Student: How does a nanobody grip a mostly helical surface where tyrosines and alanines lie among charged residues? It has to cover the greasy parts while leaving polar groups with partners or water. The target is a TusE/DsrC/DsvC family sulfur relay protein from Thermodesulfobacteriota.

Target sequence: MTSIESTGQPALILCTEDGTEIEFDEEGYFMDETQWSEAVCRKLAAQCGLTEMQDQHWKVLYAYREFYAYNGRAPLNKHLKSATGMSVLEMERLFPGGLKNGARRLCGLPNPKTCQ

Starting nanobody: EVQLVESGGGLVQAGGSLRLFCAASGFTFSSSTMAWLRQAPGKRREWVATIGLLLGGHYADSVKDRFTISRDNAKNTVSLQMNSLKPEDTAIYFCARLGPPGRVRNAAGYDYWGQGTQVTVSS

This is the structural model for those sequences.
């Protein structure tokens, strides 16, 4: 696979059981958001040590995705608090990389740097 | 096979009410964002209301405070309560599922559609 751009070059490929290759950038964001699924998300989470996704994890991830669908931008911590009913500290503890380096990647939203 | 089946449409006088229902099957309904869109004669499909998992209902300005979207995950249904109906609400109403990376206000973001149910509001 030739590089698309120096900053957009795929750094990680995940192969699903059906042979689909899913590409991620250097920061771990989906190159193609349409390839996000719960199954893919579980595989990514397991790679960073989150081997069992529970309801609270999904609540946070879907808060990200739903806010984006409504607003065209990623939620701030205050929006996540409101949507999930959890404190920021509780949400940070759920993910090995916290919100910024964990949930934000797992939720399948675009890399914030490629959106400006 | 994804199926969305709408019901509850009909003829109603202006100021009246209707409740639409959508029965869903063939996908994981409880993790899907669902919506109602409508198409009036000679017009493009327009977004009416969307309901997600956590953030509740979101509404087009033209129907805000008159329409209420709700879902029942145990029955795989989404419904639309339409109050204070106006002749300009006359349209075919479609149940739809938001696809990734869909935006709720853009009809192109929806990947599955029902056949629609006619709502006619007479003055």
């Amino acid at each position: 696979m030739t590089s698309i751009e120096s900053t957009g070059q795929p750094a990680l490929i995940l192969c699903t059981e059906d042979g689909t290759e899913i590409e991620f950038d250097e920061e771990g964001y989906f190159m193609d958001e349409t390839q996000w699924s719960e199954a893919v998300c579980r595989k990514l989470a397991a790679q960073c040590g989150l081997t069992e996704m529970q309801d609270q994890h999904w609540k946070v991830l879907y808060a990200y995705r739903e806010f984006y669908a409504y607003n065209g931008r990623a939620p701030l911590n205050k929006h996540l608090k409101s949507a999930t009913g959890m404190s920021v500290l509780e949400m940070e503890r759920l993910f090995p990389g916290g919100l910024k380096n964990g949930a934000r990647r797992l939720c399948g939203l675009p890399n914030p740097k490629t959106c400006q | 096979e994804v199926q969305l089946v709408e019901s509850g449409g009909g003829l109603v006088q202006a100021g009246g009410s209707l409740r639409l229902f959508c029965a869903a099957s063939g996908f994981t309904f409880s993790s899907s964002t669902m919506a109602w869109l409508r198409q009036a004669p000679g017009k493009r499909r327009e977004w009416v209301a969307t309901i997600g998992l956590l953030l509740g209902g979101h509404y087009a300005d033209s129907v805000k405070d008159r329409f209420t979207i709700s879902r029942d995950n145990a029955k795989n249904t989404v419904s639309l309560q339409m109050n204070s109906l106006k002749p300009e609400d006359t349209a075919i109403y479609f149940c739809a599922r938001l696809g990734p990376p869909g935006r709720v206000r853009n009809a192109a973001g929806y990947d599955y559609w029902g056949q629609g149910t006619q709502v006619t509001v007479s003055s």

Tutor: We can compare variants, each made from the best design so far, called the reference. All structures and binding outcomes here come from computation, and none from measurement.

Student: The first round puts R103Y and V104K into the binder's CDR3 loop. Is that an improvement over the start?

Tutor: No, it's predicted to be a large step backward. In the reference, R103 hydrogen-bonds to the backbone of target A69 and rests against G72. Binder V104 pairs backbone to backbone with A69 and touches both it and target Y70. The variant has no reliable placement, and neither mutation can be blamed alone.

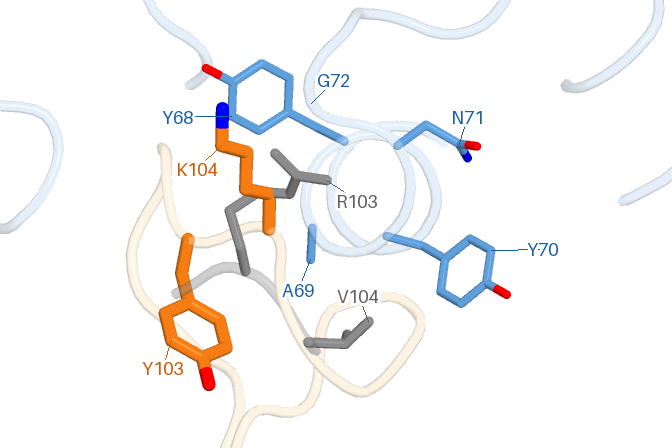
R103Y and V104K beside target Y68 through G72, with old side chains gray, new ones orange and target residues blue. Only one of the repeated predictions is pictured each time, with dashes for its possible hydrogen bonds; only those that persist from model to model count as bonds in the text.

Student: Are L53I and L54S, in CDR2, a gain or a loss for binding?

Tutor: A predicted loss. Both leucines touch target Y62 and hydrogen-bond through their backbones to E66, and L54 also reaches target K59 and A63. The new contacts are uncertain. Serine may be too small and polar for that patch, though isoleucine could contribute.

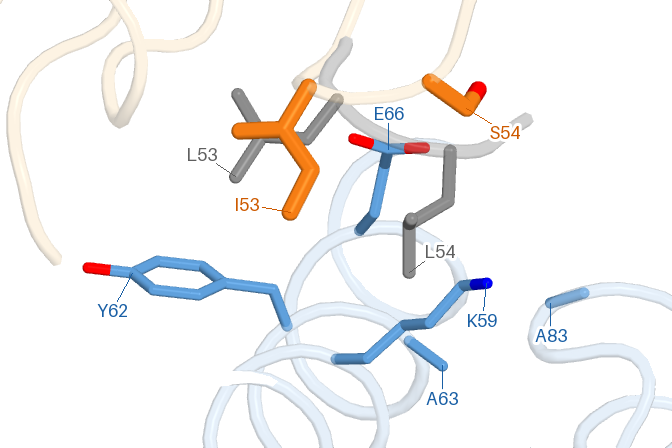
L53I and L54S overlaid on the reference pose, near target K59, Y62, A63 and E66.

Student: Does R103K weaken binding?

Tutor: Yes, it's expected to, and no dependable pose emerges. Lysine keeps the positive charge, so the bond to target A69 and the contact with G72 may depend on arginine's flat guanidinium group and longer reach.

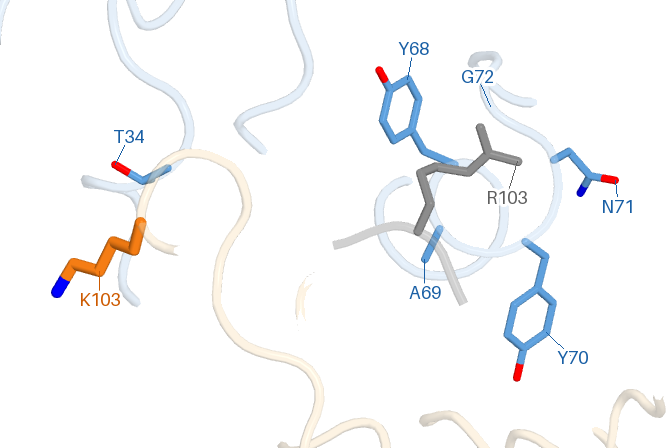
R103K overlaid on the reference pose, near target A69, Y70 and G72.

Student: Is G52R, in CDR2, an improvement?

Tutor: No, the prediction is far worse. The backbone of binder G52 hydrogen-bonds to target Y70. The variant cannot be placed with confidence, but such a close approach probably leaves too little room for arginine.

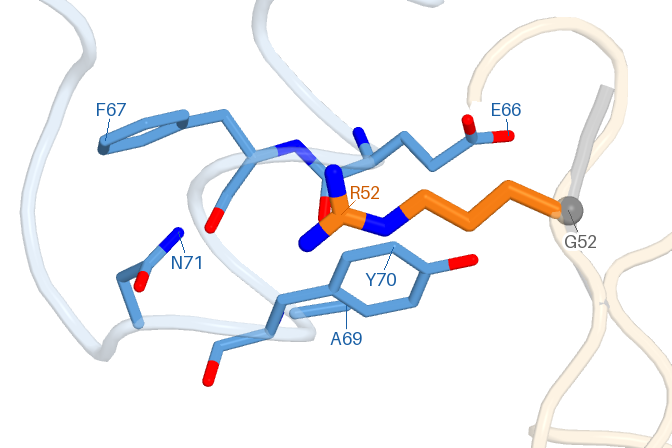
G52R overlaid on the reference pose, near target E66, F67 and Y70.

Student: Is G56A, in the same loop, a gain or a loss?

Tutor: A large computed loss. Binder G56 also offers its backbone to target Y70, and the alanine variant has no clear pose. Glycine can adopt backbone angles that strain other residues, which this loop may need.

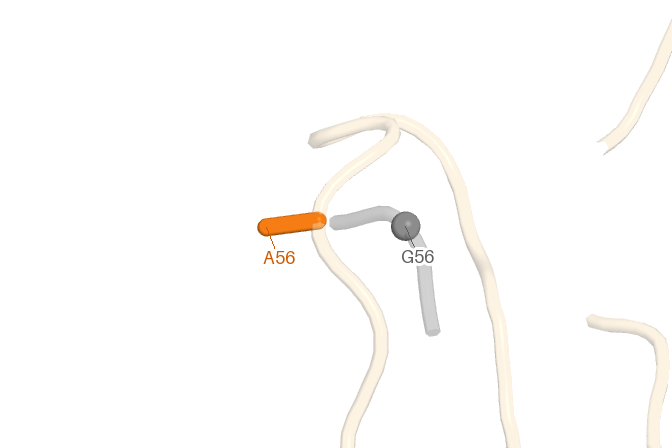
G56A, with no target residue near enough to draw.

Student: Does G56E weaken binding?

Tutor: Yes, severely, in the prediction. Whether the bond to target Y70 survives is unclear. Since both a methyl group and an acidic side chain fare badly, losing glycine is the likelier cause than adding charge.

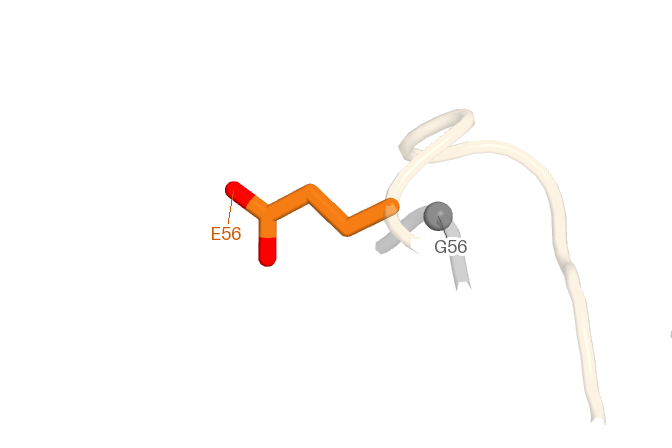
G56E, with no target residue within drawing range.

Student: Is S31E in CDR1, together with V104L, an improvement?

Tutor: No, it's modelled as a big setback, without a trustworthy pose. Binder S31 lies against target Y62, and V104 against target A69 and Y70. Both replacements are longer and might crowd those contacts, but their effects can't be separated.

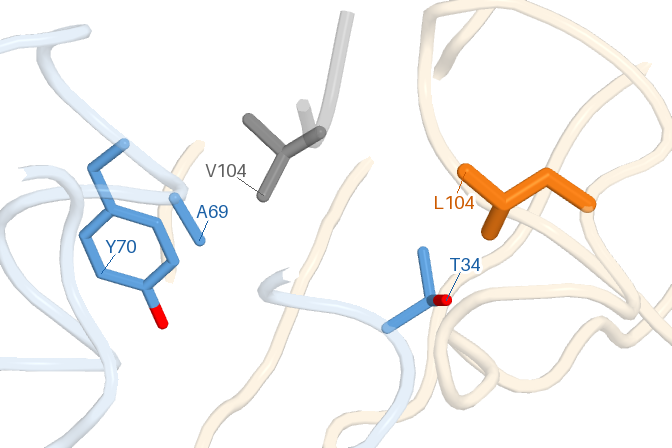
V104L overlaid on the reference pose, near target T34, A69 and Y70.

Student: Is R103A a gain or a loss?

Tutor: A predicted loss, so the start remains the reference. The variant's placement is unresolved, but alanine has no side-chain donor for the backbone of target A69. Together with the lysine result, this suggests a preference for arginine itself.

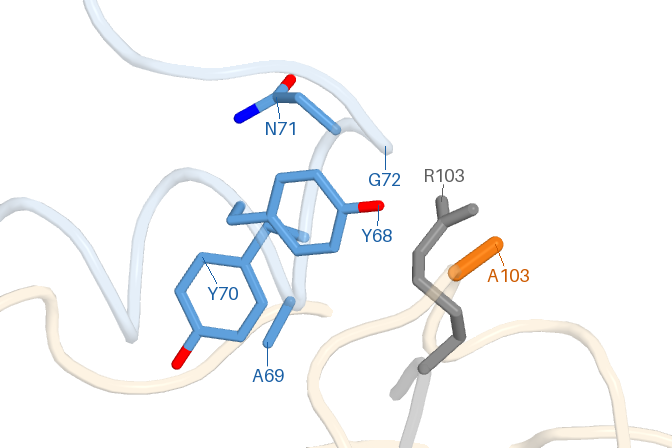
R103A beside target Y68 through G72.

Student: Does T33M, in CDR1, weaken binding?

Tutor: No, it's predicted to strengthen it. Threonine only grazes target E66, whereas methionine settles against E66, A69 and Y70. Its long, flexible, nonpolar side chain seems to fill space that threonine cannot reach. T33M enters the reference.

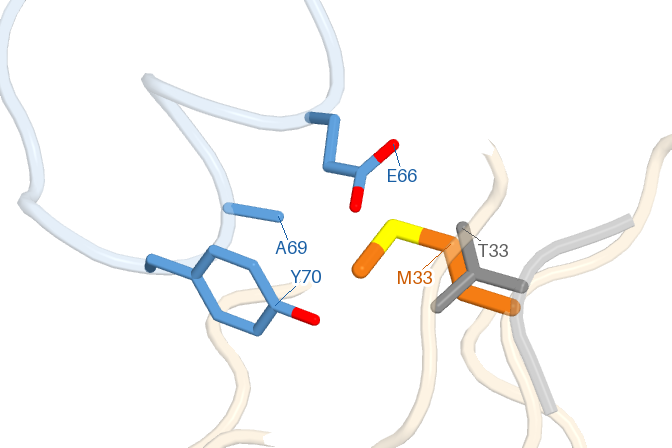
T33M beside target E66, A69 and Y70.

Student: Are L53E and L54V an improvement over that reference?

Tutor: Yes, a computed improvement, and both carry forward. Both positions keep their backbone bonds to target E66. Position 53 lets go of target Y62, while V54 keeps target K59, Y62 and A63 and trades packing against E66 for A83. Binder L55 gains target A63, and binder M33 loses Y70. The loop may sit better along the helix, but neither mutation earns the credit alone.

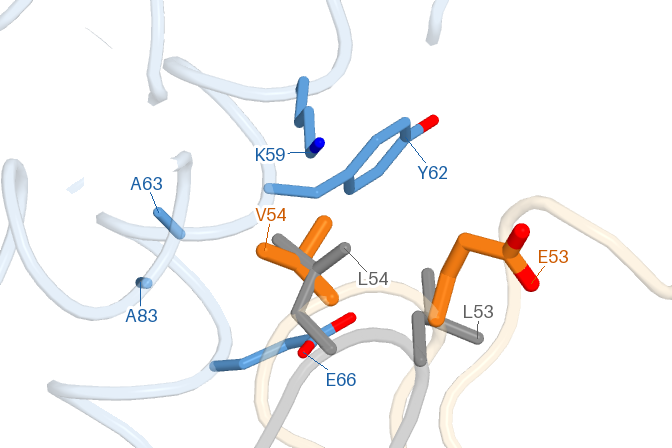
L53E and L54V beside target K59, Y62, A63, E66 and A83.

Student: Is H58Y, in CDR2, a gain or a loss?

Tutor: A heavy predicted loss. Binder H58 leans on target Y70, and the tyrosine variant yields no credible arrangement. Its larger ring may not fit, or histidine's ring nitrogens may matter.

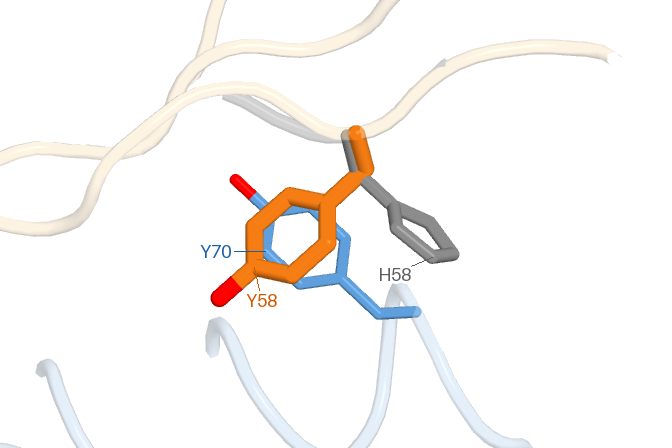
H58Y overlaid on the reference pose, near target Y70.

Student: Does V54T weaken binding?

Tutor: Yes, it's expected to weaken it greatly. Valine nestles among target K59, Y62, A63 and A83. Threonine has nearly the same shape but swaps a methyl for a hydroxyl. With no firm pose, the natural inference is that burying this polar group costs hydrogen bonds to water that the patch cannot replace.

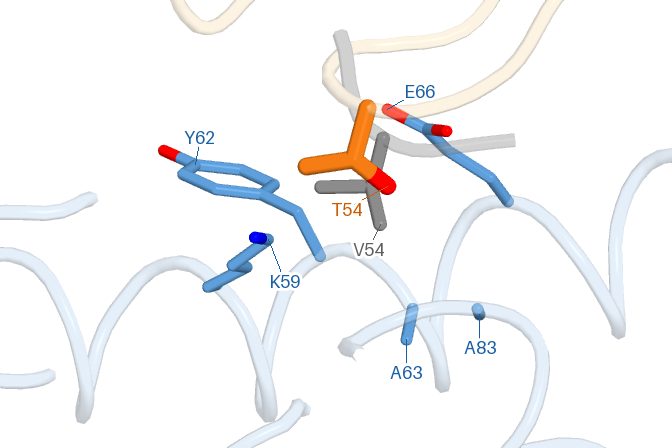
V54T overlaid on the reference pose, near target K59, Y62, A63 and A83.

Student: Is P101G, in CDR3, an improvement?

Tutor: Yes, a predicted improvement, and it joins the reference. Proline presses against target E33, T34 and Y68, while glycine only brushes E33, T34 and R65. Binder P100 now meets T34, and binder R105 gains hydrogen bonds to target Y70 and its backbone, the latter also seen in the start. Meanwhile Y70 loses its packing with binder T50 and L55 and its bond to binder G52. A freer loop may allow a better overall fit.

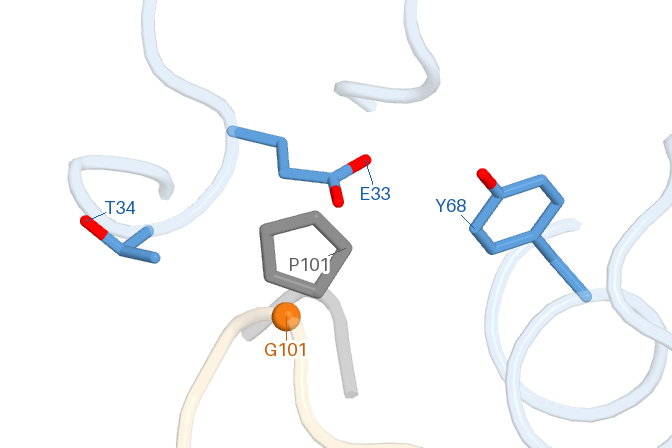
P101G beside target E33, T34 and Y68.

Student: Is G52A a gain or a loss in the next round?

Tutor: Seemingly neither; the prediction is a wash, so glycine stays. G52 now only skims target E66, and alanine makes fuller contact with it. A methyl apparently fits, but an added contact need not bring a benefit.

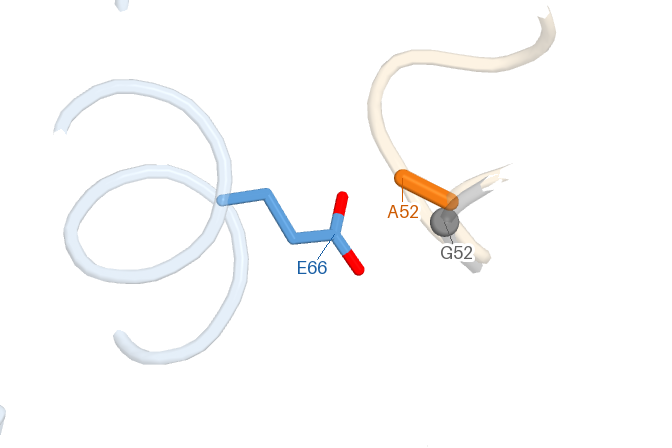
G52A beside target E66.

Student: Do V54H and H58G weaken binding?

Tutor: Yes, sharply, as modelled. Binder H54 keeps the backbone bond to target E66 and still touches K59, Y62 and E66, but loses valine's contacts with A63 and A83. Binder G58 hardly reaches target Y70, where histidine rests in the reference. Either loss of packing, or both, could be responsible.

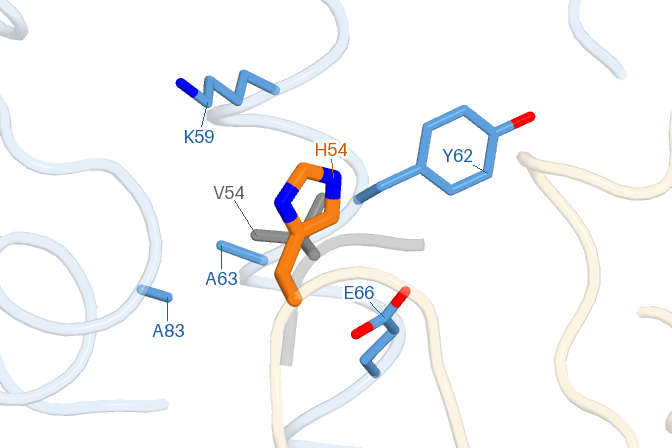
V54H beside target K59, Y62, A63, E66 and A83.

Student: Is G52R an improvement when made on the current reference?

Tutor: No, it's again a large predicted step backward, with no convincing pose. Although binder G52 only lightly touches target E66 here, room for a methyl apparently does not mean room for arginine.

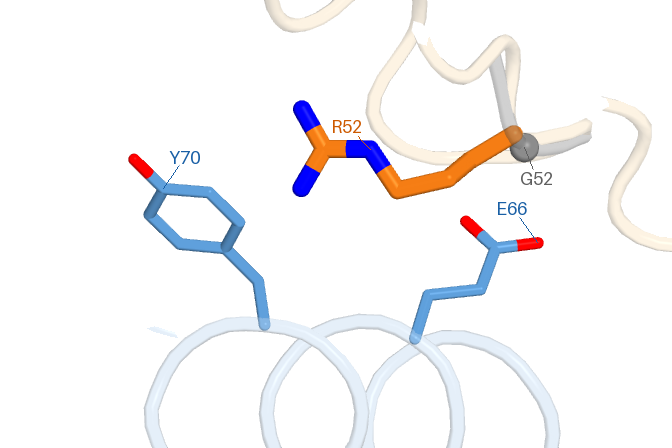
G52R beside target E66 and Y70.

Student: Which design comes out best overall?

Tutor: The one carrying T33M, L53E, L54V and P101G. It is predicted to bind far better than the start, with moderate confidence in the modelled interface.

Its sequence: EVQLVESGGGLVQAGGSLRLFCAASGFTFSSSMMAWLRQAPGKRREWVATIGEVLGGHYADSVKDRFTISRDNAKNTVSLQMNSLKPEDTAIYFCARLGPGGRVRNAAGYDYWGQGTQVTVSS

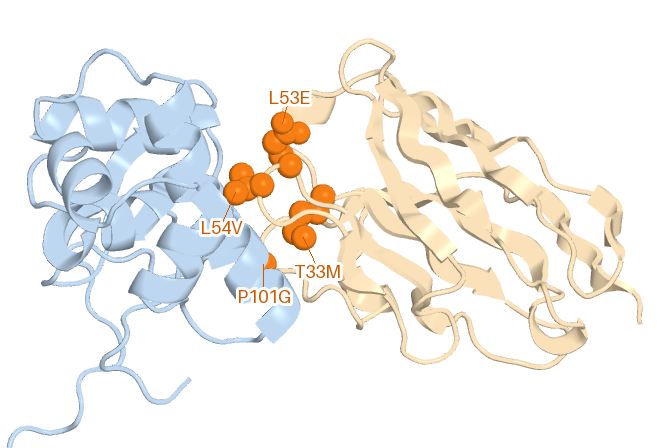
The final complex, with the target pale blue, the binder pale orange and side chains that differ from the start as orange spheres.

Student: So what does this target want from a binder?

Tutor: The predictions favor nonpolar packing along its helix, supported by backbone hydrogen bonds. Binder M33 supplies a long, flexible side chain over target E66 and A69. Binder V54 and L55 cover the patch around target A63 and A83, while the backbone of positions 53 to 55 bonds to E66.

Around target A69 and Y70, they favor arginine at binder position 103 and histidine at 58. Binder V104, R105 and framework W47 also meet Y70, though none is tested alone. Glycine is preferred at binder positions 56 and 101, probably for backbone freedom, and 52 should stay small.

They argue against a polar side chain at 54, arginine at 52, tyrosine at 58, and replacing G56 or R103. Longer residues at 104 are suspect too, though that evidence comes only from paired mutations.